Designing a nanobody against Cystatin-B

Target, Cystatin-B: MSDVICGGWSKTKKADEQTQKICENVKNQVEKEPQKNYAEFHAVEYRSQVVAGINYLIKVHVGGTNYLHLMVLHELPCNAGQEVVTGVQEHHHKDDPLVPF

Starting nanobody (numbered sequentially along the chain, not by an antibody scheme): QVQLVETGGGLVQAGGSLRLSCAASGNISNILMEGWYRQAPGKQRELVAAILSDDNTAYADSVQGRFTISRDNAKNAVYLQMNSLTPEDTAVYFCNAVQLLWGSSYKLEPYWGQGTQVTVSS

Predicted starting complex, target first:
């Protein structure tokens, strides 16, 4: 029986260019439900986890005092490498901790 | 394109150690994850250890505590230190990297080495 690999979640880290590109790539998935159009969509912080791919939990500033927490999955290497938003939490604040959901 | 070359495999007695190296060349920007997979005869290829661009790591349960993945960014190399080897570790070990490409199209591109044989005798 093959081992299942599942690493721990990283500590919270500052977003970088790669994080922002991940957010931009999935922005339309986030906006389809619930029909939101975000004028600002800036990755602020993130946590990562190795699974059969990479889970990202990302804090995204969407204007004023409003933040989202996004769960994004890259399934690797078996899948076509598409990113999938697996969860969105709205109405977070700047200092709310990133908690996997 | 990214090219991956593994070295360091060979024959070792049970209880021994080996260090595998994976050198990356070509356009190596934006690598999100590097890792080692292994495949024993008649078995599926399985992920053994992974290291993300942010240095977060993970290991298969069967190698936890015995194997260590590390990266040297100056040399564009990833290593797998394998200690306390047992015959069950016998396999071809493959280096893997996943590159994030973006621009007008966004994609994850996997790359594989050709593999290096590790044989652990009892």
């Amino acid at each position: 029986m093959s081992d299942v690999i599942c690493g721990g979640w990283s500590k919270t880290k500052k977003a970088d260019e790669q994080t922002q590109k991940i957010c931009e790539n999935v922005k339309n998935q986030v906006e389809k439900e619930p029909q939101k159009n975000y004028a600002e969509f800036h990755a602020v912080e993130y946590r990562s986890q190795v699974v059969a791919g990479i889970n990202y939990l990302i804090k995204v500033h969407v204007g004023g005092t409003n933040y989202l927490h996004l769960m994004v999955l890259h399934e690797l290497p078996c899948n076509a490498g598409q990113e999938v938003v697996t969860g969105v939490q709205e109405h977070h604040h700047k200092d709310d901790p990133l908690v996997p959901f | 394109q990214v090219q991956l070359v593994e070295t360091g495999g060979g024959l070792v007695q049970a209880g021994g150690s080996l260090r595998l190296s994976c050198a990356a060349s070509g356009n190596i920007s934006n690598i999100l994850m590097e890792g080692w997979y292994r495949q024993a005869p008649g078995k599926q290829r399985e992920l053994v250890a992974a290291i993300l661009s942010d240095d977060n790591t993970a290991y298969a349960d069967s190698v936890q505590g015995r194997f260590t993945i590390s990266r040297d960014n100056a040399k564009n190399a990833v290593y797998l230190q394998m200690n306390s080897l047992t015959p069950e570790d016998t396999a071809v070990y493959f280096c893997n990297a996943v590159q994030l490409l973006w621009g007008s199209s966004y994609k994850l591109e996997p790359y594989w080495g050709q593999g290096t044989q590790v044989t652990v005798s009892s």

All structures and outcomes here are computed rather than measured, with each design judged at its predicted interface.

1. What happens when L100Q puts a polar amide in place of a leucine in the binder's CDR3 loop? Result: The design scores about level with the starting nanobody, which stays as the incumbent, the best design so far. Neither can be placed reliably on the target, so contacts offer no explanation.

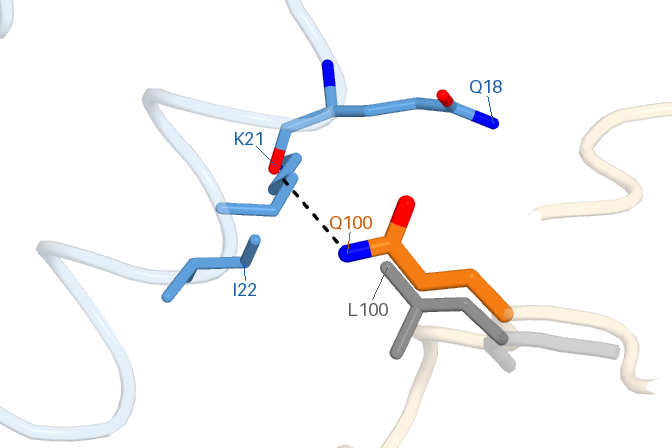
L100Q near target Q18, K21 and I22, with the old side chain in gray, the new one in orange and target residues in blue. Dashes in these pictures mark polar contacts in a single prediction; the text counts only contacts that most of the models share.

2. Does W102F, a smaller aromatic ring in CDR3, make a difference? Result: It is disfavored by the calculation. Phenylalanine lacks some of tryptophan's surface and its hydrogen-bonding ring NH. Either loss could matter, but neither model settles where the binder sits.

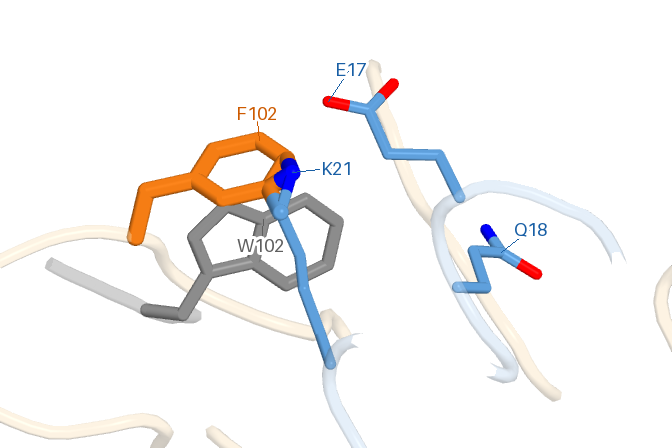
W102F beside target E17, Q18 and K21.

3. How does N56H+L100Y fare, bringing rings into both CDR2 and CDR3? Result: The design scores below the incumbent. Both side chains become bulkier and can form hydrogen bonds, but with uncertain docking and simultaneous changes, we cannot assign the loss to either.

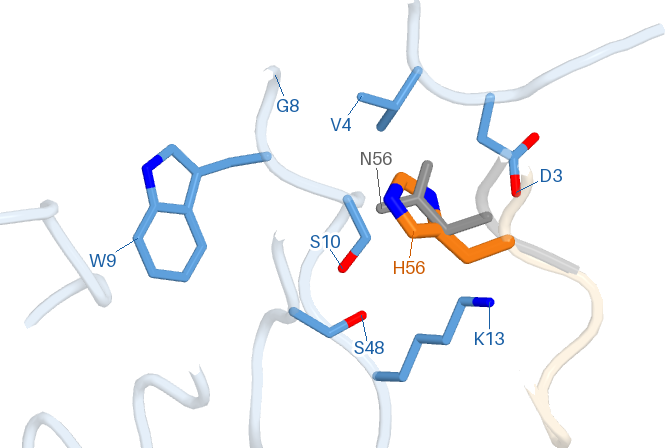
N56H among target residues including G8, W9, S10 and S48.

4. What if D54Q exchanges a CDR2 aspartate for a longer, neutral amide? Result: The change is predicted to weaken binding. The negative charge or the short reach of aspartate may be useful, though there are no dependable contacts to tell us which.

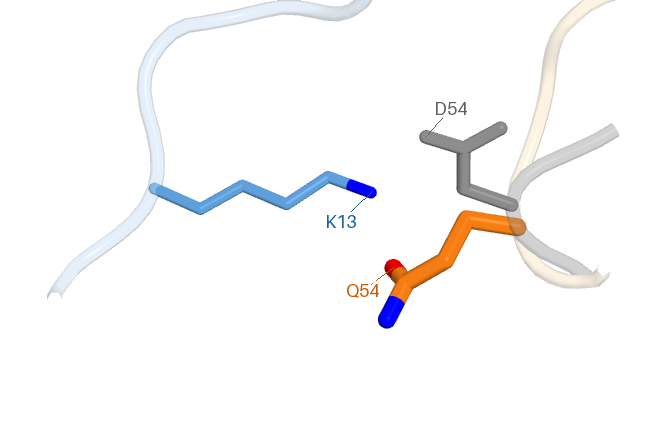
D54Q near target K13, with the old binder overlaid on the new pose.

5. Does length alone matter when N56Q extends a CDR2 amide by one carbon? Result: The calculation disfavors the longer side chain. Since the functional group is the same, geometry is a plausible cause, but the binder's placement is too uncertain to confirm it.

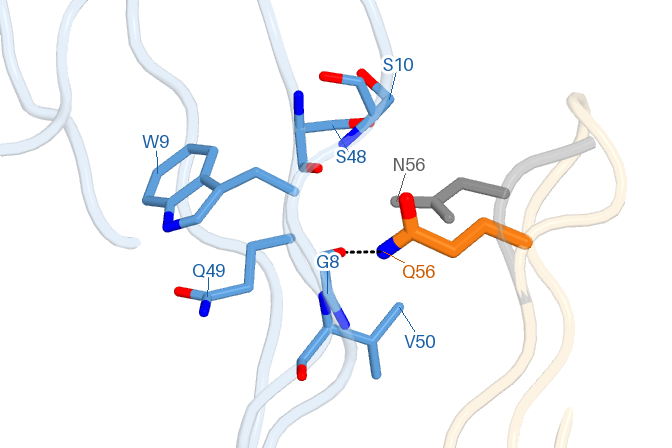
N56Q with target G8 to S10 and S48 to V50.

6. What comes of Y59T+Y106I, which trades tyrosines in CDR2 and CDR3 for smaller, branched residues? Result: Together they are predicted to destabilize the complex. Aromatic surface disappears at both sites, and neither structure is trustworthy enough to show where it is missed.

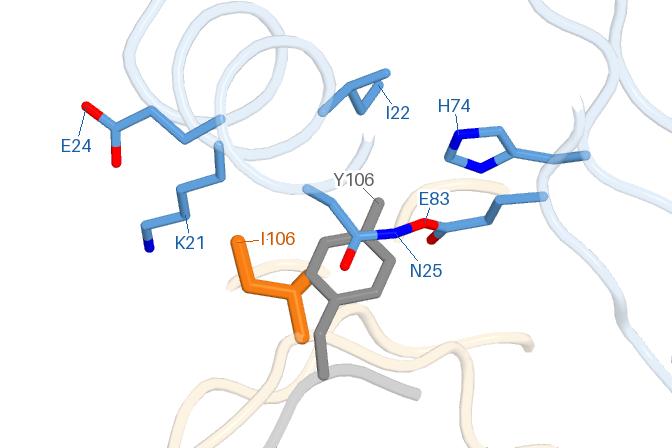
Y106I among target residues including K21, I22, N25 and E83.

7. How does a shorter polar residue do in CDR2, as in N56S? Result: Serine scores below asparagine, again without a settled binding mode. Since glutamine also loses, we might infer that binder position 56 prefers an amide at asparagine's particular reach.

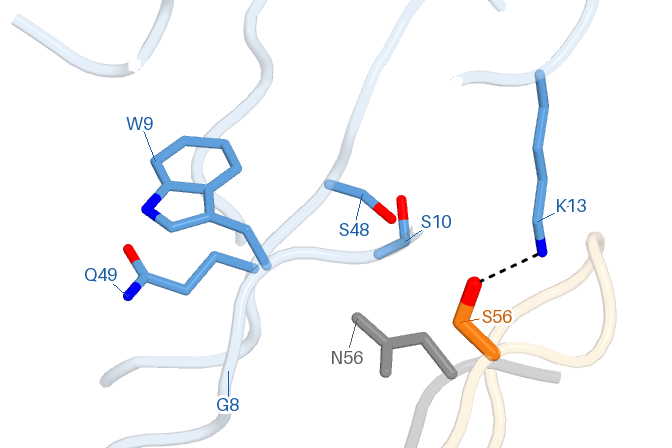
N56S near target G8 to S10, K13, S48 and Q49.

8. What if D54W replaces the small CDR2 acid with a large aromatic side chain? Result: Binding is predicted to weaken, and the starting nanobody remains the incumbent. Like glutamine, tryptophan removes the charge and adds bulk, but the docking is too doubtful to separate those effects.

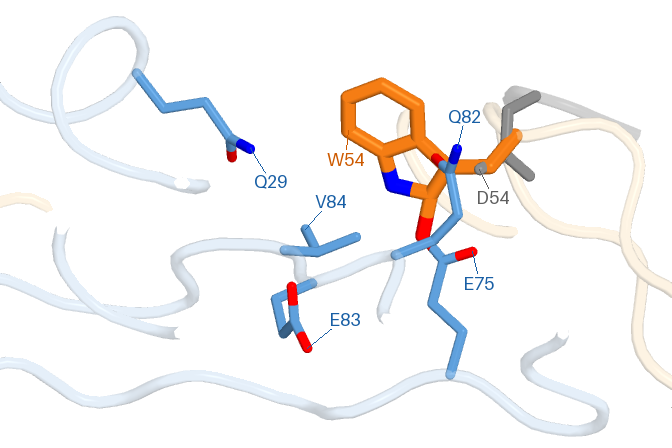
D54W near target Q29, E75 and Q82 to V84, with the old binder overlaid on the new pose.

9. What does K107S do, swapping a long, positive CDR3 side chain for a small, neutral one? Result: The design is favored by the calculation and becomes the incumbent. The binder now takes a defined position, yet its S107 makes no consistent contact with the target. The benefit is presumably indirect, perhaps through loop shape or the removal of an awkward charge.

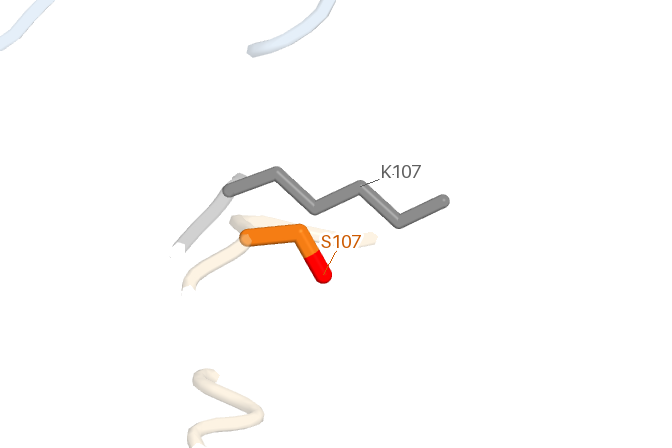
K107S, with no target residue close enough to be drawn.

10. With S107 carried forward, what follows from V98L+P110Y, which enlarges residues at both ends of CDR3? Result: The modelled interface improves, and both changes join the incumbent. Binder V98 lies against target L76, whereas L98 reaches target H74. Binder P110 has no lasting partner, whereas Y110 hydrogen-bonds to the backbone of target E75 and rests against P77 and G81. Tyrosine's ring and hydroxyl seem suited to this mix of loop surface and exposed backbone, although the design does not isolate either change.

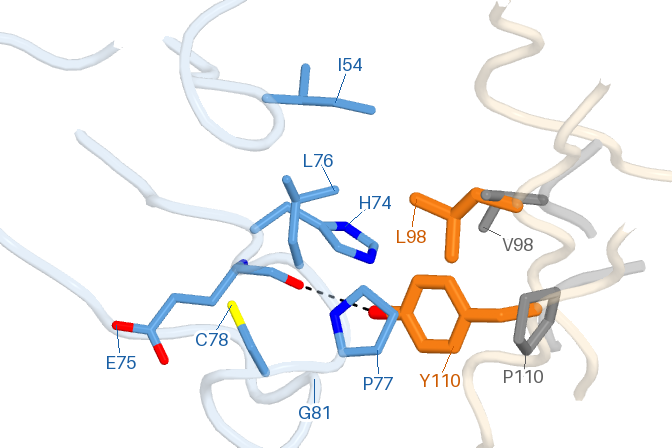
V98L+P110Y with target I54, H74 to C78 and G81.

11. How does CDR2 respond to the larger side chains of L52Y+D54E? Result: The design scores far below the incumbent. Beforehand, binder L52 sits against the hydrophobic target residues V50 and I54. Binder D54 lies against target K13 and Y46, hydrogen-bonds to Y46 and S48, and makes a backbone hydrogen bond with K13. Afterward, the binder has no reliable placement. Tyrosine may crowd the hydrophobic patch, or glutamate may overshoot its polar partners despite keeping the charge.

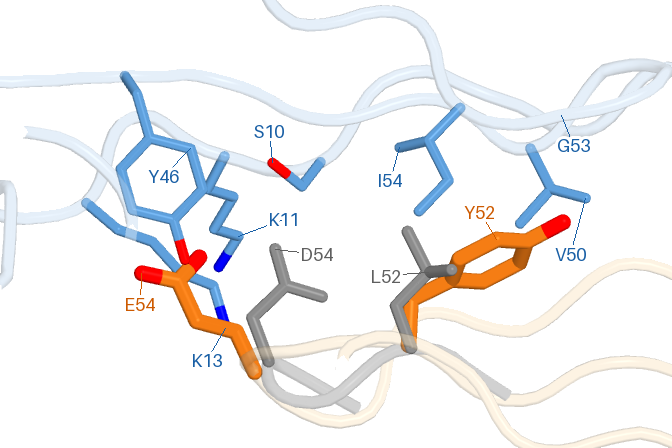
L52Y+D54E overlaid on the earlier pose, near target residues including K13, Y46, V50 and I54.

12. What happens if Y110L makes that CDR3 tyrosine aliphatic? Result: The modelled interface is about as good as before, and the incumbent keeps Y110. Leucine gives up the hydrogen bond to target E75 and the packing with P77 and G81, and only grazes L76. Meanwhile, binder M33 gains contact with target L76, which may compensate. The tyrosine's particular contacts therefore appear dispensable.

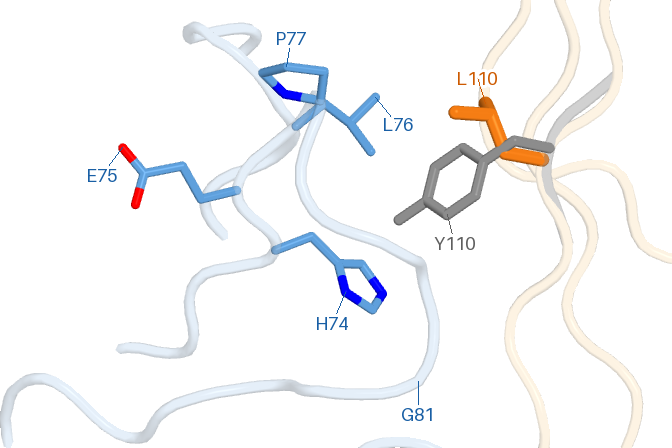
Y110L beside target H74 to P77 and G81.

13. What is the effect of A58V, a modest increase in hydrophobic bulk in CDR2? Result: It is predicted to destabilize the complex severely. The methyl group of binder A58 meets target I5 and V50, but with valine the model no longer finds a convincing arrangement. Those neighbors suit valine chemically, so the likely problem is lack of room for a branched side chain.

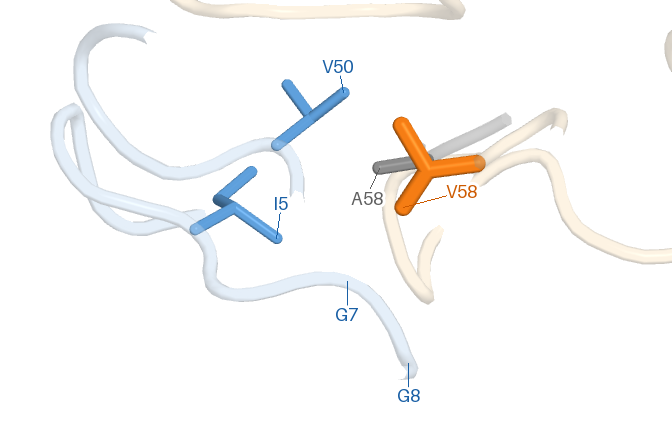
A58V among target I5, G7, G8 and V50.

14. What if Y106A trims a CDR3 tyrosine to a methyl group? Result: The modelled interface deteriorates sharply. Binder Y106 lies against target K21, N25 and E83 and hydrogen-bonds to E83, while alanine retains only N25. Binder W102 also loses target E17 and Q18, although binder L98 gains target I54. The tyrosine seems both to bridge the target's helix and strand and to hold the rest of its loop against that helix.

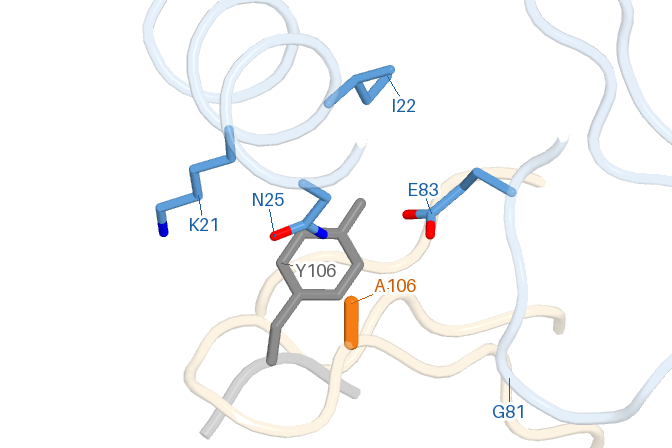
Y106A with target K21, I22, N25, G81 and E83.

15. How does an aromatic ring at the base of CDR3, L98F, compare? Result: Predicted binding is essentially unchanged, so L98 stays. Leucine contacts target H74, and phenylalanine extends this to I54 and L76, while binder L32 also picks up target I54. The patch appears to accept a larger hydrophobic residue, but extra contacts do not necessarily make a better design.

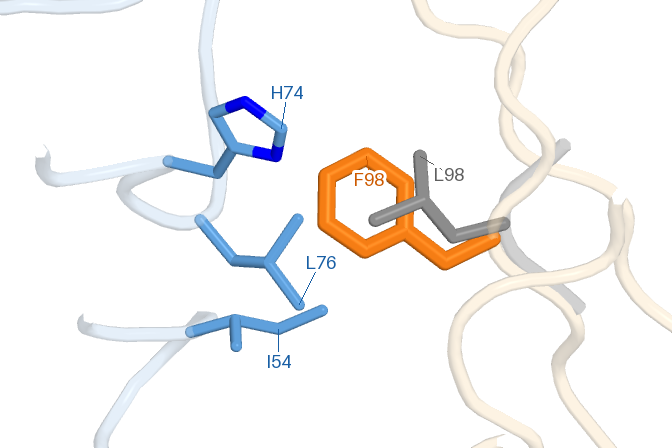
L98F beside target I54, H74 and L76.

16. What about L32F+L98R, with a ring in CDR1 and a positive charge in CDR3? Result: The pair is strongly disfavored by the calculation. In the incumbent, binder L32 touches target Q18 and binder L98 touches target H74, but the new design cannot be docked with confidence. Since phenylalanine fits at 98, charge near a hydrophobic patch is a likelier problem there than bulk. The ring at 32 could equally be responsible.

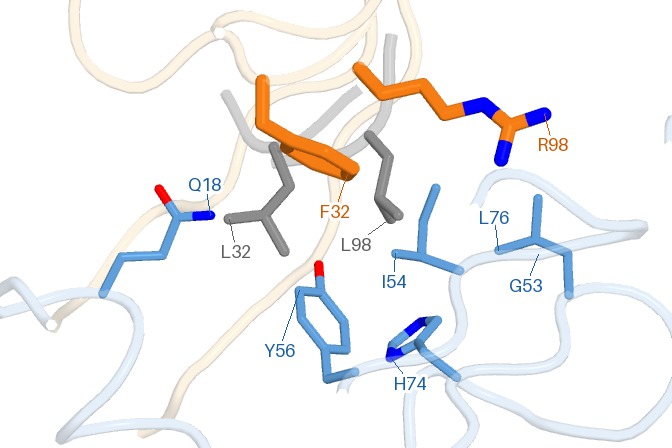
L32F+L98R with target Q18, G53, I54, Y56, H74 and L76.

17. What happens when A58G removes a CDR2 side chain altogether? Result: The change is predicted to strengthen binding greatly, and this design becomes the incumbent. Where alanine presses on target I5 and V50, glycine only brushes I5, G7 and V50. Elsewhere, binder D61 gains packing and a backbone-to-backbone hydrogen bond with target V4, and binder M33 meets target L76, though binder Y110 loses target P77. Taken with A58V, this suggests that less bulk, or glycine's backbone freedom, lets the target's N-terminal segment settle against the framework.

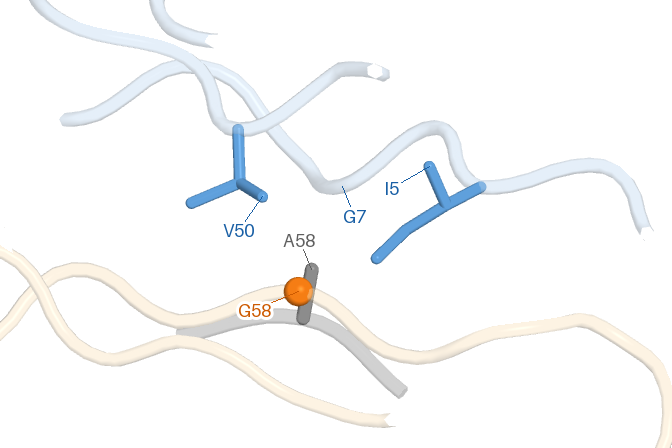
A58G near target I5, G7 and V50.

18. With G58 in place, what does shortening another CDR2 side chain through L52A do? Result: The design scores below the incumbent. Leucine's packing with target V50 and I54 fades to a glancing touch, and binder D61 loses its hold on target V4. New contacts from binder L32, M33 and L100 to target H74, G53 and I22, respectively, do not make up the difference. Leucine probably fills hydrophobic space that alanine leaves empty.

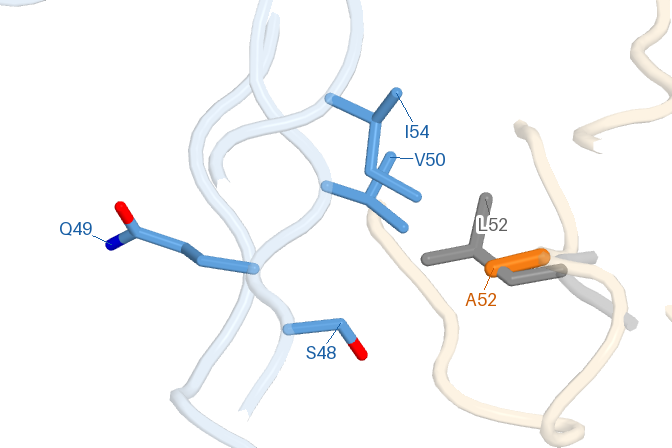
L52A beside target S48, Q49, V50 and I54.

19. How does L32I+D54L fare, shifting a branch in CDR1 and making the CDR2 acid nonpolar? Result: Binding is predicted to weaken greatly. Binder residue 32 moves from target Q18 to I54. Binder D54 has a salt bridge to target K13 alongside its hydrogen bonds to K13, Y46 and S48, whereas leucine finds no stable partner. Binder N56 also loses target G8 and S10. In return, binder L100 gains target I22, binder Y110 bonds to the target E75 backbone, and binder D61 leaves the like charge of target D3. Loss of the polar network is the likelier cause, given the other changes at 54, but L32I may contribute.

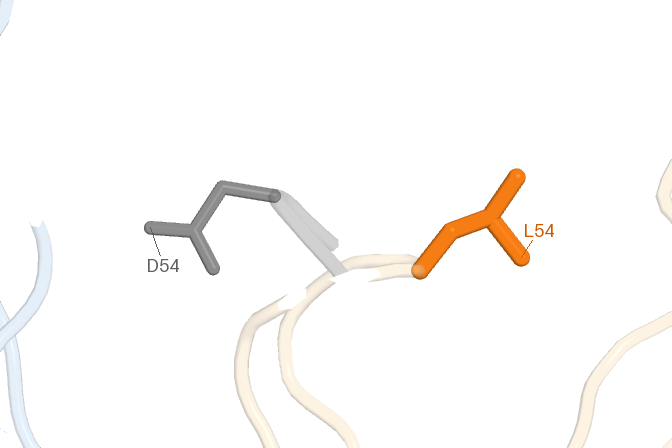
D54L with the old binder overlaid on the new pose and no target residue close enough to be drawn.

The best design overall is design 17, which carries A58G+V98L+K107S+P110Y. It scores far above the starting nanobody and has a confidently predicted interface.

Its sequence: QVQLVETGGGLVQAGGSLRLSCAASGNISNILMEGWYRQAPGKQRELVAAILSDDNTGYADSVQGRFTISRDNAKNAVYLQMNSLTPEDTAVYFCNALQLLWGSSYSLEYYWGQGTQVTVSS

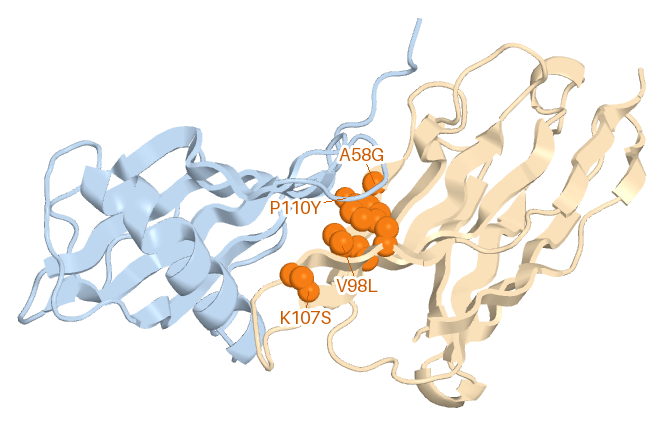
The whole final complex, with the target in pale blue, the binder in pale orange and side chains that differ from the start as orange spheres.

What, then, does Cystatin-B want from a binder? In CDR2, the predictions favor short polar side chains: D54 for target K13, Y46 and S48, and N56 for the backbone of target G8 and S48. Beside them, they favor a medium-sized hydrophobic residue, L52, over target V50 and I54. They strongly prefer glycine at binder position 58, apparently so that framework residues 60 to 62 can lie along target D3 and V4.

In CDR3, the predictions favor large aromatics on the target's helix, with binder W102 against E17, Q18 and K21, and binder Y106 spanning from K21, I22 and N25 to E83 in a strand. Binder positions 98 and 110, near target H74 and L76, are more forgiving: leucine and an aromatic do about equally well at each. Serine is preferred to lysine at 107 even without a direct contact.

The calculations argue against adding bulk at binder position 58, replacing D54 or N56, and shrinking L52, W102 or Y106. Tyrosine at 52, arginine at 98 and replacements for L32 are also suspect, though each appears only alongside another change.